Mutating an antibody against a Moheibacter NlpE domain protein

Target, an NlpE N-terminal domain-containing protein from Moheibacter: MKILYFMLLLSSISFAQKQISLEEIPQNFDKKVTICDKIYGSYIIKSNGMTLLNVGKSYPDNPLTLAIFEKDLKNFSYIPADFLPEKSFCVTGKLILYKDKPEIILKSEKDIQIIENSQK

Starting antibody Fv, with heavy and light chains each numbered sequentially: VH: EVQLVESGGGLVQPGGSLRLSCAASGFTFSRSLMHWVRQAPGKGLEWVASISPKWGFTSYADSVKGRFTISADTSKNTAYLQMNSLRAEDTAVYYCARDSPGTTPETEYSSDLDYWGQGTLVTVSS VL: DIQMTQSPSSLSASVGDRVTITCRASQSIYNYLAWYQQKPGKAPKLLIYSTSSLQSGVPSRFSGSRSGTDFTLTISSLQPEDFATYYCQQSNPGGRYTFGQGTKVEIK

Co-folded model of the target and the binder:
Amino acid sequence: MKILYFMLLLSSISFAQKQISLEEIPQNFDKKVTICDKIYGSYIIKSNGMTLLNVGKSYPDNPLTLAIFEKDLKNFSYIPADFLPEKSFCVTGKLILYKDKPEIILKSEKDIQIIENSQK
Amino acid sequence: EVQLVESGGGLVQPGGSLRLSCAASGFTFSRSLMHWVRQAPGKGLEWVASISPKWGFTSYADSVKGRFTISADTSKNTAYLQMNSLRAEDTAVYYCARDSPGTTPETEYSSDLDYWGQGTLVTVSS
Amino acid sequence: DIQMTQSPSSLSASVGDRVTITCRASQSIYNYLAWYQQKPGKAPKLLIYSTSSLQSGVPSRFSGSRSGTDFTLTISSLQPEDFATYYCQQSNPGGRYTFGQGTKVEIK
């Protein structure tokens, strides 16, 4: 029983691969990853309308930024800059380095899963 | 003032090696993405390689991948381009350039090579 | 690889003309595009970043725009000092940067 339970746990962990922590970002550039964390703030770039979402910590200390181009905002049923701050989430996308800033670009709300916990 | 000074260019035979240096001053080198861009005589600009000194992340053009290695020494504020297995088509002026560092969300999303060195000539010829 | 196709390869224009240079990306690069001016014997100089943002010290006669994967540099009233070769450059997230082939602008 204990050996079988251990093997089932290993199987579950194996099938959950590709999720990384913010600390694992340096080893995963150019890879498609899943990251789960919290959004701490947002900003809209005036010159091009891009929405930025700060993951893990507030700007400027955030280890990760989620970026949404203005043209892709129509693919969200909510306003990301207003709705997503303070939400817990998982994102799946290609982890890139934009200059010296880790980033994932979102194209639609299908790229981000909101984790809702209302039990308490 | 921001300065970038390339050195190490010269005449080399095909199959040879050469190491270029880009000495930087006047900015926080560790936080700036650094590039090598080349220009063959009478030709356009070709991006060669980039490095994030903070993250150690590197990228290469397909034309040089496996032959060239970009590196950085943050203690010396210097980027390097090790060029191996040189070919005649590698003959060019080699520029180093800084990708503009941002200090605000607005400026961080400018993708621009705002400072360039004067260039160093590499000639690959028998 | 993302290819940047720049047109025309050269043009001649008179002082005061409106000049348009086009750069097409082979796939989406969002707004990650810059324009550079290079005069003979000199390193390139940044003109425009992020598609349409003017670099400090660049005259307001220069502007940039985008429609899909087509990017445009416009000089609204060409001046004698604008004789140069112009390059577009993409910096699609992921660290690969590609230049267009260049457009040589000659003053009549």
């Amino acid at each position: 029983m204990k050996i079988l339970y251990f093997m089932l746990l290993l199987s579950s962990i194996s099938f959950a691969q590709k999720q990384i922590s913010l600390e694992e970002i340096p080893q995963n550039f150019d890879k498609k990853v899943t990251i789960c964390d919290k959004i701490y703030g947002s900003y809209i770039i005036k010159s091009n309308g891009m929405t930025l979402l700060n993951v893990g910590k507030s700007y400027p200390d955030n280890p990760l930024t989620l970026a949404i181009f203005e043209k892709d905002l129509k693919n969200f049923s909510y306003i990301p800059a207003d709705f997503l701050p303070e939400k817990s989430f998982c994102v799946t996308g290609k982890l890139i380095l934009y200059k010296d800033k880790p980033e994932i670009i979102l194209k639609s709300e299908k790229d981000i899963q909101i984790i809702e916990n209302s039990q308490k | 003032e921001v300065q970038l000074v390339e050195s190490g260019g010269g005449l080399v035979q095909p199959g040879g090696s050469l190491r270029l240096s880009c000495a930087a001053s006047g900015f926080t080198f560790s936080r700036s993405l650094m590039h090598w861009v080349r220009q063959a005589p009478g030709k356009g600009l070709e991006w060669v390689a980039s490095i994030s000194p903070k993250w150690g992340f590197t990228s290469y053009a397909d034309s040089v991948k496996g032959r060239f290695t970009i590196s950085a020494d943050t203690s010396k504020n210097t980027a390097y381009l090790q060029m191996n297995s040189l070919r005649a088509e590698d003959t060019a002026v080699y520029y180093c350039a800084r990708d503009s560092p941002g200090t605000t969300p607005e400026t961080e999303y400018s993708s621009d090579l705002d400072y360039w060195g004067q260039g160093t000539l590499v000639t690959v010829s028998s | 690889d993302i290819q940047m196709t720049q047109s025309p390869s050269s043009l001649s224009a008179s002082v005061g003309d409106r000049v348009t240079i086009t750069c097409r990306a082979s796939q989406s690069i969002y707004n990650y595009l810059a324009w550079y001016q290079q005069k003979p014997g000199k390193a390139p100089k940044l003109l425009i970043y992020s598609t349409s943002s003017l670099q400090s010290g660049v005259p307001s006669r220069f502007s940039g725009s985008r429609s899909g994967t087509d990017f445009t540099l416009t000089i609204s009233s060409l001046q004698p000092e604008d004789f140069a070769t112009y390059y577009c450059q993409q910096s699609n997230p992921g660290g690969r940067y590609t230049f267009g082939q260049g457009t040589k602008v000659e003053i009549k």

Nothing here is measured in a lab: every structure and every effect is a computed prediction.

1. Q: With the starting antibody as the reference, what do heavy L33V and F57K do? L33, in CDR-H1, rests on target K99, while F57, in CDR-H2, lies against target F29, D30 and L97.
A: The pair gives a predicted gain and becomes the reference. V33 touches target K99 and D100. K57 keeps the contacts with F29 and L97 and forms a salt bridge to D30. Lysine plausibly suits this mixed patch by offering both a hydrocarbon stem and a positive tip, though either mutation could be responsible.

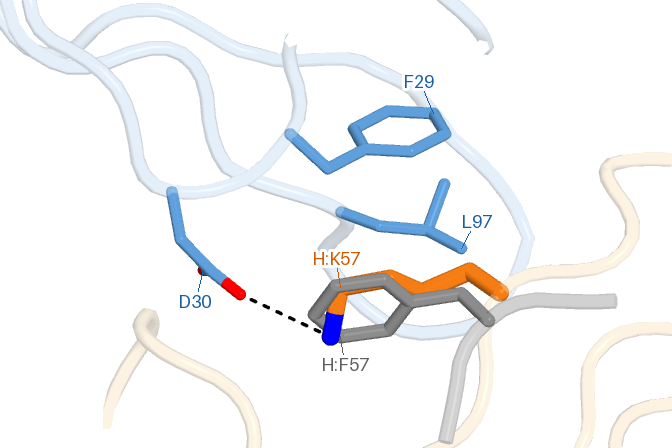
Heavy F57K beside target F29, D30 and L97, with the old side chain gray, the new one orange and the target's residues blue. In every panel, a dashed line is a polar contact in that particular model; the text follows the consensus of the predictions, so the two can differ.

2. Q: How do heavy S110N and D112S fare in CDR-H3? S110 hydrogen-bonds to target K99 through its own backbone, and D112 has no lasting contact with the target.
A: They are predicted to be tolerated, with no real change, so the reference stays. N110 keeps the backbone bond, S112 makes no stable contact either, and heavy E108 adds a backbone bond to K99. Neither new side chain appears to offer the target much.

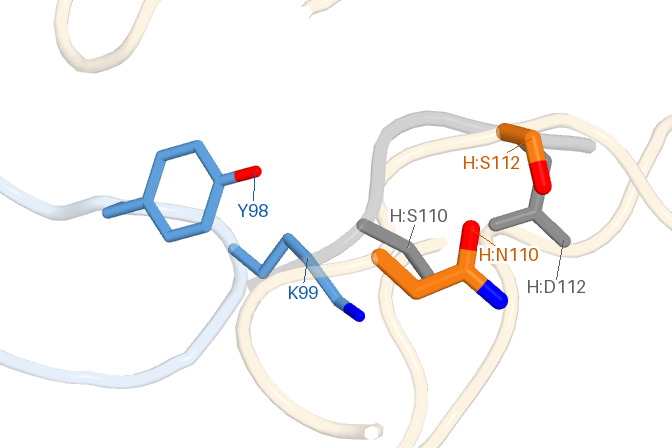
Heavy S110N and D112S, shown with target Y98 and K99.

3. Q: Heavy R31, in CDR-H1, only grazes target D100. What happens with R31N?
A: Predicted binding is about the same, and the mutation is not kept. N31 is just as marginal a neighbor of D100. The arginine's charge probably contributes little from the edge of the interface.

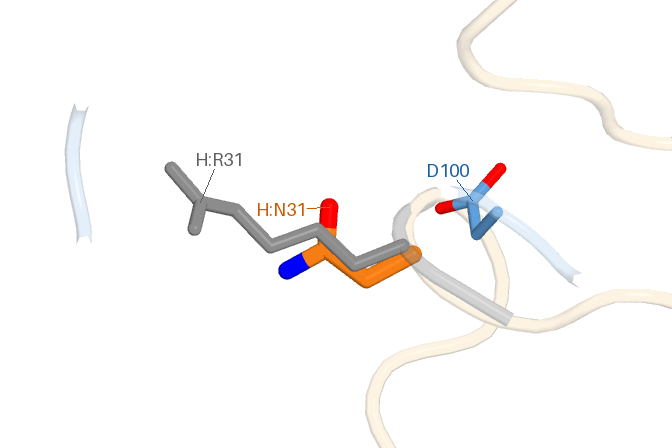
Heavy R31N near target D100.

4. Q: What about heavy S110D together with light Y32I? S110 has its backbone bond to target K99, and Y32, in CDR-L1, sits against target F69.
A: This design is predicted to bind better and takes over as the reference. D110 retains the backbone bond, and I32 contacts target N48. Heavy Y109 gains hydrogen bonds to target Y98 and E103 while giving up one to T65, and bonds from heavy T103 to target Y59 and light N31 to target N48 disappear. The smaller residue at light 32 may let the loops settle differently, and aspartate may suit the nearby lysine, but the two effects cannot be separated.

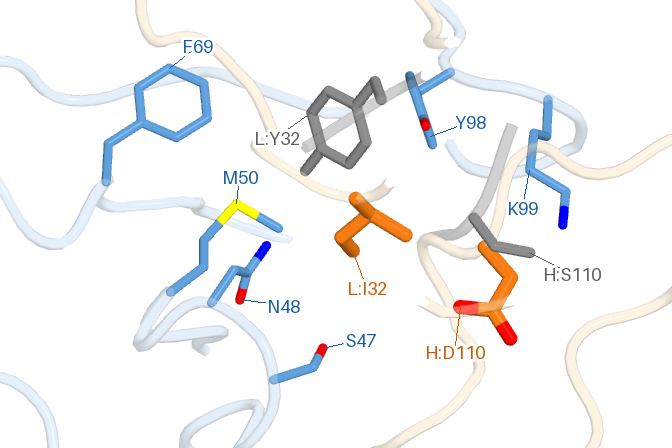
Light Y32I and heavy S110D, with target S47, N48, M50, F69, Y98 and K99.

5. Q: Light I29, in CDR-L1, leans on target F69. What is the effect of I29F?
A: It is computed to be favorable, and the reference now includes it. F29 still meets F69, pairing one aromatic ring with another. Light S28 now reaches target K71, light Y30 presses against target E103, and heavy T103 recovers its backbone bond to target Y59. The larger side chain seems to help partly by seating its neighbors.

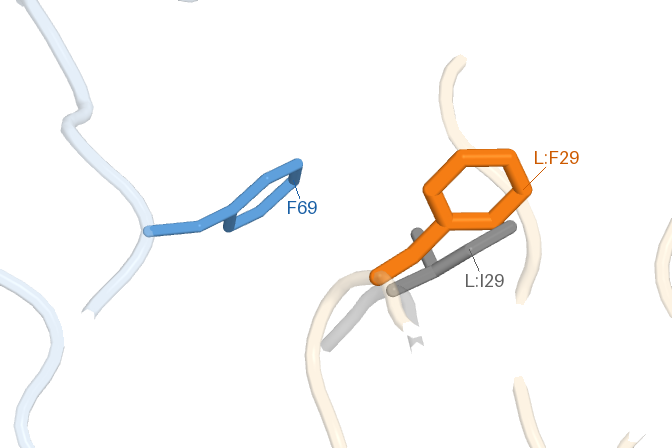
Light I29F next to target F69.

6. Q: What follows from heavy Y109F and light Y30N? Y109, in CDR-H3, nestles among target I45, M50, L52, T65, Y98 and E103. Y30 touches target M50, F69, Y98 and E103. Both tyrosines hydrogen-bond to E103.
A: The result is a predicted loss, and both tyrosines stay. F109 lacks the hydroxyl, drops I45 and M50, and picks up target K101. N30 keeps a backbone bond to target N48 and bonds to Y98, but loses the ring's packing. Neither bonds to E103. Losing both polar and nonpolar contacts likely explains the result, though each mutation's share is unknown.

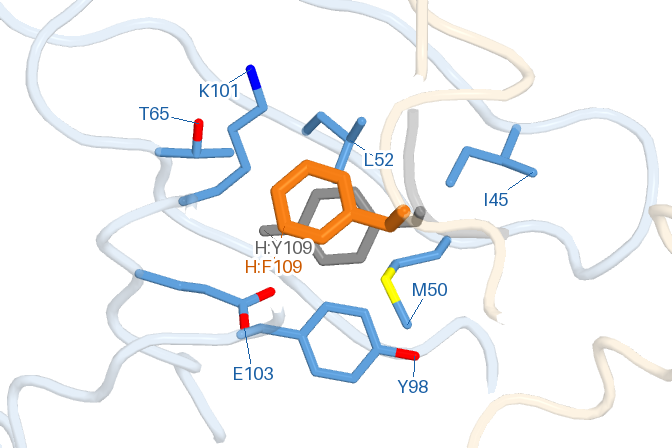
Heavy Y109F among target I45, M50, L52, T65, Y98, K101 and E103.

7. Q: Heavy P105, in CDR-H3, lies against target Y43 and Y59, while light S50, in CDR-L2, just brushes target S47. How does a design with heavy P105S and light S50T compare?
A: It is predicted to bind more weakly and is set aside. S105 still touches Y43 but trades packing on Y59 for a backbone hydrogen bond, and T50 remains peripheral. Proline stacks well on aromatic rings and stiffens a loop, so its removal is the likelier cause, although it is not tested alone.

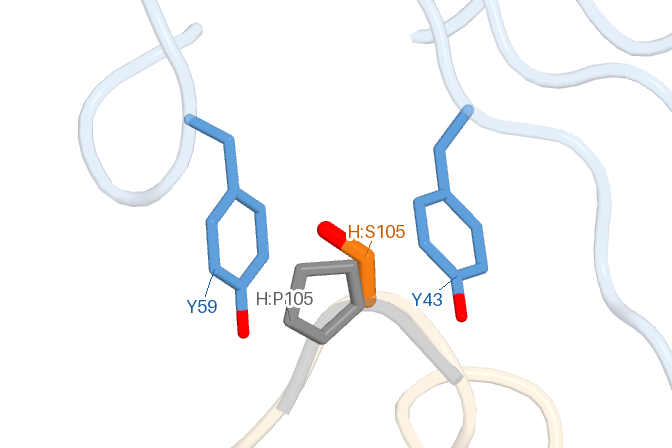
Heavy P105S with target Y43 and Y59.

8. Q: What do heavy E108Q and light G94M bring? E108 contacts target L52, Y59 and K101, and G94, in CDR-L3, skims target I96 and L97.
A: The computed effect is neutral, leaving the reference in place. Q108 keeps the same partners, and M94 only grazes target K94. Elsewhere, some contacts form, including a bond from heavy S52 to target D100, while others lapse. Shape may matter more than charge at heavy 108.

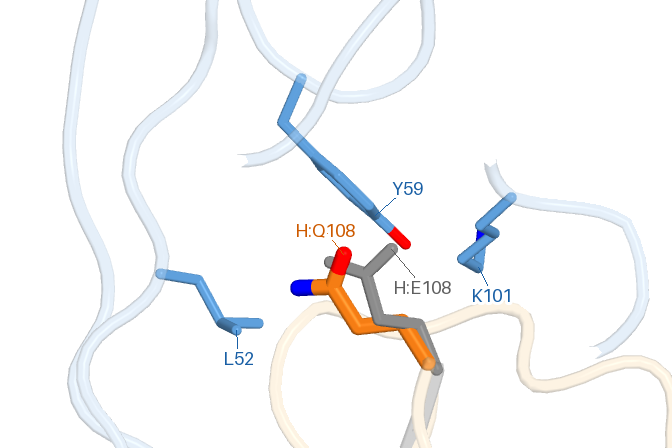
Heavy E108Q with target L52, Y59 and K101.

9. Q: Light P93, in CDR-L3, rests on target I105. What does P93R do?
A: It produces a large predicted loss and is discarded. R93 still touches I105, but brings its positive charge close to target K107. Light S28 and Y30 lose their packing on target K71 and E103, and heavy E108 leaves target L52. Charge repulsion is a likely cause, perhaps compounded by losing proline's restraint on the loop.

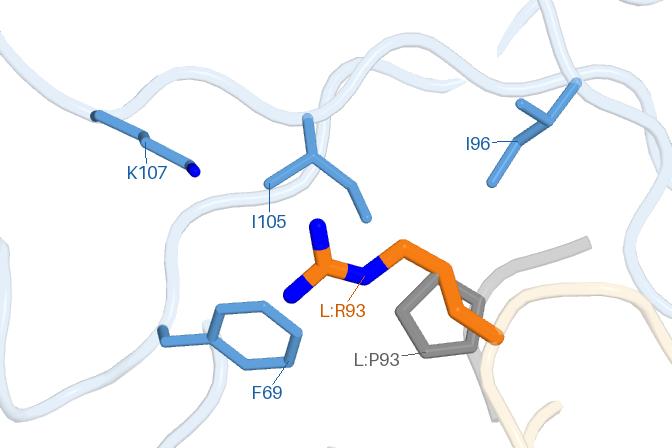
Light P93R with target F69, I96, I105 and K107.

10. Q: How does the antibody respond to heavy P105G and Y109E? P105 sits against target Y43 and Y59, while Y109 fills the pocket around target I45, M50, L52 and Y98 and bonds to E103.
A: It is predicted to bind far worse, so neither mutation is kept. G105 hardly reaches target L52 and Y59, E109 finds no lasting partner, and the binding pose moves. Heavy V33, D99 and S100 lose contacts with target K99, although heavy D112 gains a salt bridge to it. Glutamate is probably ill suited to a largely hydrophobic pocket beside an acidic residue, and glycine may loosen the loop as well.

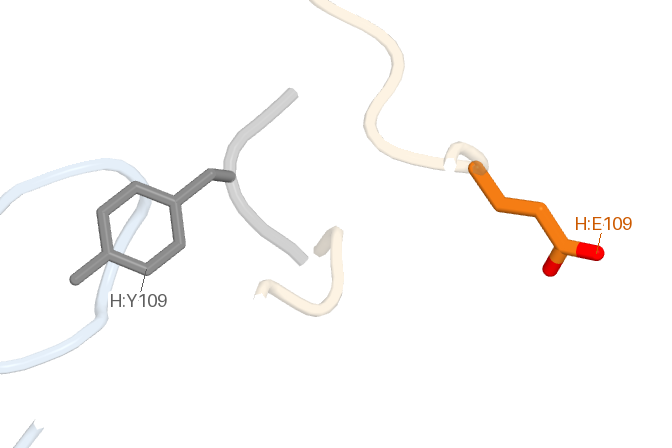
Heavy Y109E, with the old binder laid onto the new pose and no target residue close enough to draw.

11. Q: In CDR-L3, light S91 touches target Y98, and light G94 lies at the fringe of target I96 and L97. What comes of S91G with G94Q?
A: There is no clear predicted gain or loss, and the reference holds. Neither new residue stays in contact with the target, and heavy Y109 loses its bond to target E103. These contacts do not explain the unchanged outcome, but the serine's touch on Y98 appears dispensable.

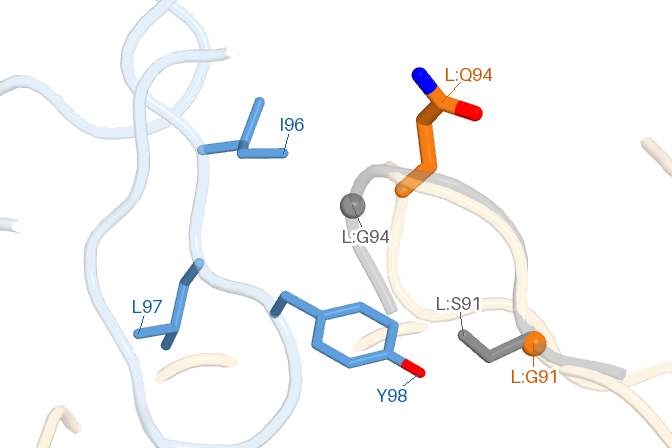
Light S91G and G94Q, with target I96, L97 and Y98.

12. Q: And light S91F alone, replacing the serine beside target Y98?
A: The mutation is computed to be unfavorable and is dropped. F91 also contacts Y98, and heavy E108 gains a bond to target Y59. However, packing is lost between heavy E108 and target L52, heavy Y109 and target T65, and light S28 and target K71. The ring may crowd the neighboring loops.

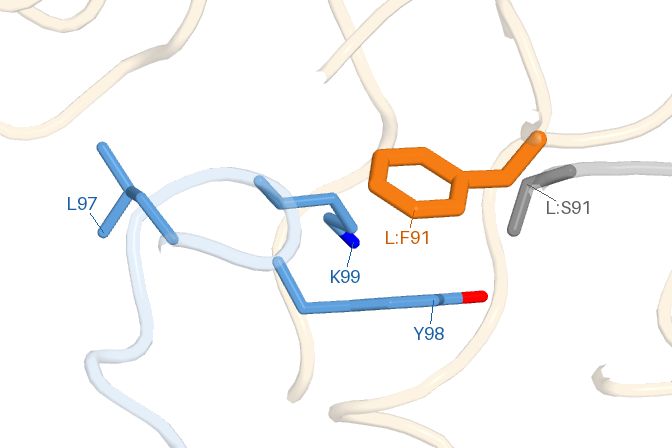
Light S91F with target L97, Y98 and K99.

13. Q: What happens when light S91K accompanies light G94N, again replacing the serine on target Y98 and the glycine near target I96 and L97?
A: The pair is predicted to be damaging and is not carried forward. K91 touches Y98, while N94 has no stable partner. Heavy V33, T103 and E108 lose contacts with target D100, Y59 and L52, respectively. Since other designs tolerate methionine or glutamine at light 94, the long lysine is the stronger suspect.

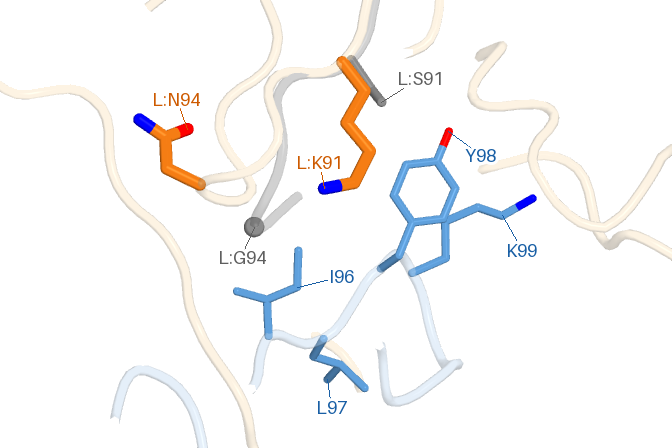
Light S91K and G94N, with target I96, L97, Y98 and K99.

14. Q: Heavy D110 makes a backbone bond to target K99, and light I32 sits against target N48. What is the outcome of heavy D110I with light I32Q?
A: Predicted binding falls sharply, and the reference is unchanged. I110 preserves the backbone bond, but Q32 only brushes target S47, N48 and Y98. New hydrogen bonds form from heavy E106 to S47 and heavy S111 to Y98, while packing on target L52, T65 and K71 is lost. Heavy 110 may prefer a small polar residue, or light 32 a hydrophobic one. The contacts alone do not account for so large a drop.

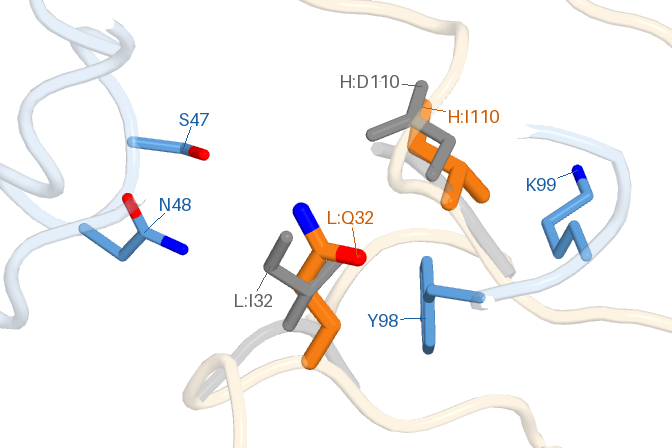
Heavy D110I and light I32Q, with target S47, N48, Y98 and K99.

15. Q: Light N92, in CDR-L3, has only a glancing contact with target Y98. What does N92Q change?
A: It is predicted to be tolerated without benefit and is not adopted. Q92 is equally peripheral, so lengthening the amide side chain probably gives it nothing new to hold.

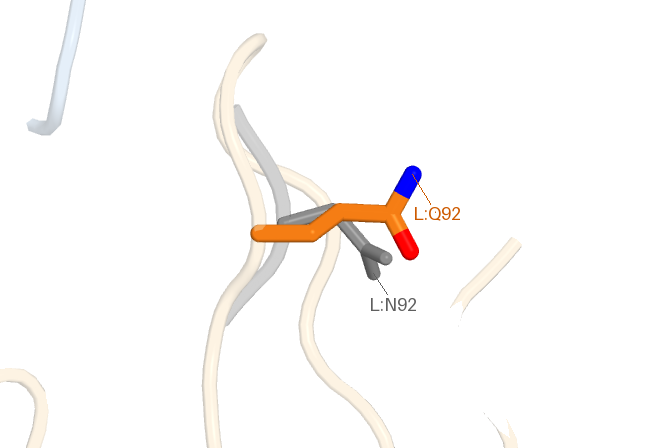
Light N92Q, with no target residue close enough to draw.

16. Q: How do heavy T103W and light S91W fare? T103, in CDR-H3, bonds to target Y59 through its backbone, and S91 touches target Y98.
A: Together they are predicted to bind worse and are left out. Both tryptophans keep those contacts. Heavy E106 and E108 gain hydrogen bonds to target S47 and Y59, but packing on target L52, T65 and K71 disappears, as it does with S91F. That resemblance suggests crowding at light 91, though W103 may contribute.

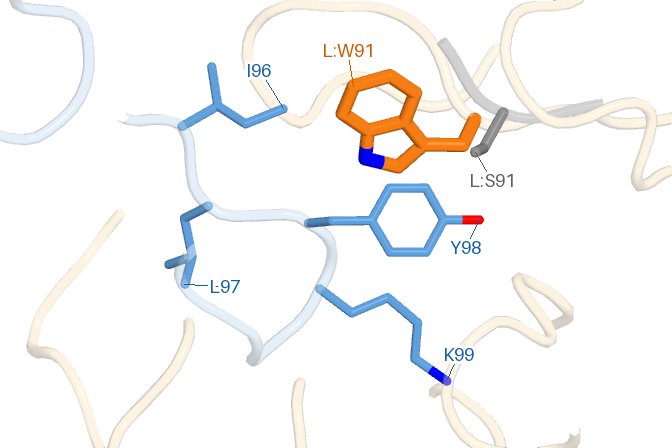
Light S91W with target I96, L97, Y98 and K99.

The best overall is design 5, which carries heavy L33V, F57K and S110D with light I29F and Y32I. It is predicted to bind far more tightly than the starting antibody, and its interface is modelled with confidence.

Final sequence: VH: EVQLVESGGGLVQPGGSLRLSCAASGFTFSRSVMHWVRQAPGKGLEWVASISPKWGKTSYADSVKGRFTISADTSKNTAYLQMNSLRAEDTAVYYCARDSPGTTPETEYDSDLDYWGQGTLVTVSS VL: DIQMTQSPSSLSASVGDRVTITCRASQSFYNILAWYQQKPGKAPKLLIYSTSSLQSGVPSRFSGSRSGTDFTLTISSLQPEDFATYYCQQSNPGGRYTFGQGTKVEIK

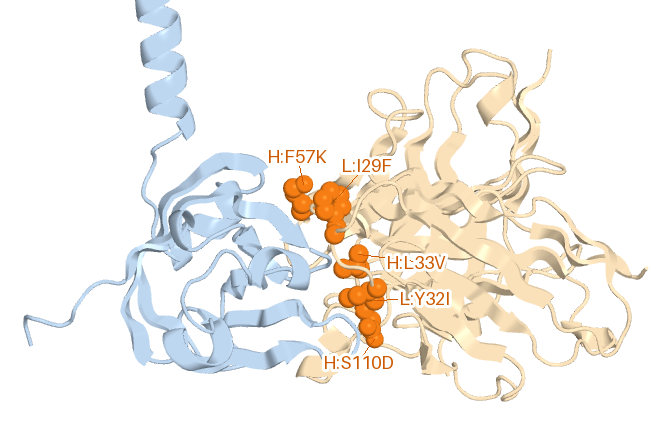
The whole final complex, with the target pale blue, the binder pale orange and side chains that differ from the start as orange spheres.

What this target wants, according to the predictions, is an interface centered on CDR-H3 and CDR-L1. They favor tyrosines at heavy 109 and light 30, covering the surface around target M50 and Y98 while bonding to target E103. Proline suits heavy 105, against target Y43 and Y59, and phenylalanine suits light 29, against target F69. The favored designs also have heavy K57 pairing with target D30, heavy V33 and D110 beside target K99, and light I32 on target N48, though these arrive in pairs. Heavy W55 on the patch around target F29 and L97, heavy D99 pairing with target K99, and heavy E106 bonding near target K46 complete the modelled interface but are never varied.

The predictions favor keeping proline at light 93 and a small residue at light 91. They argue against positive charge near target K107, bulk at light 91, and stripping the rings from heavy 105, heavy 109 and light 30. The swaps tried at peripheral positions, such as heavy 31 and light 92, offer little predicted benefit.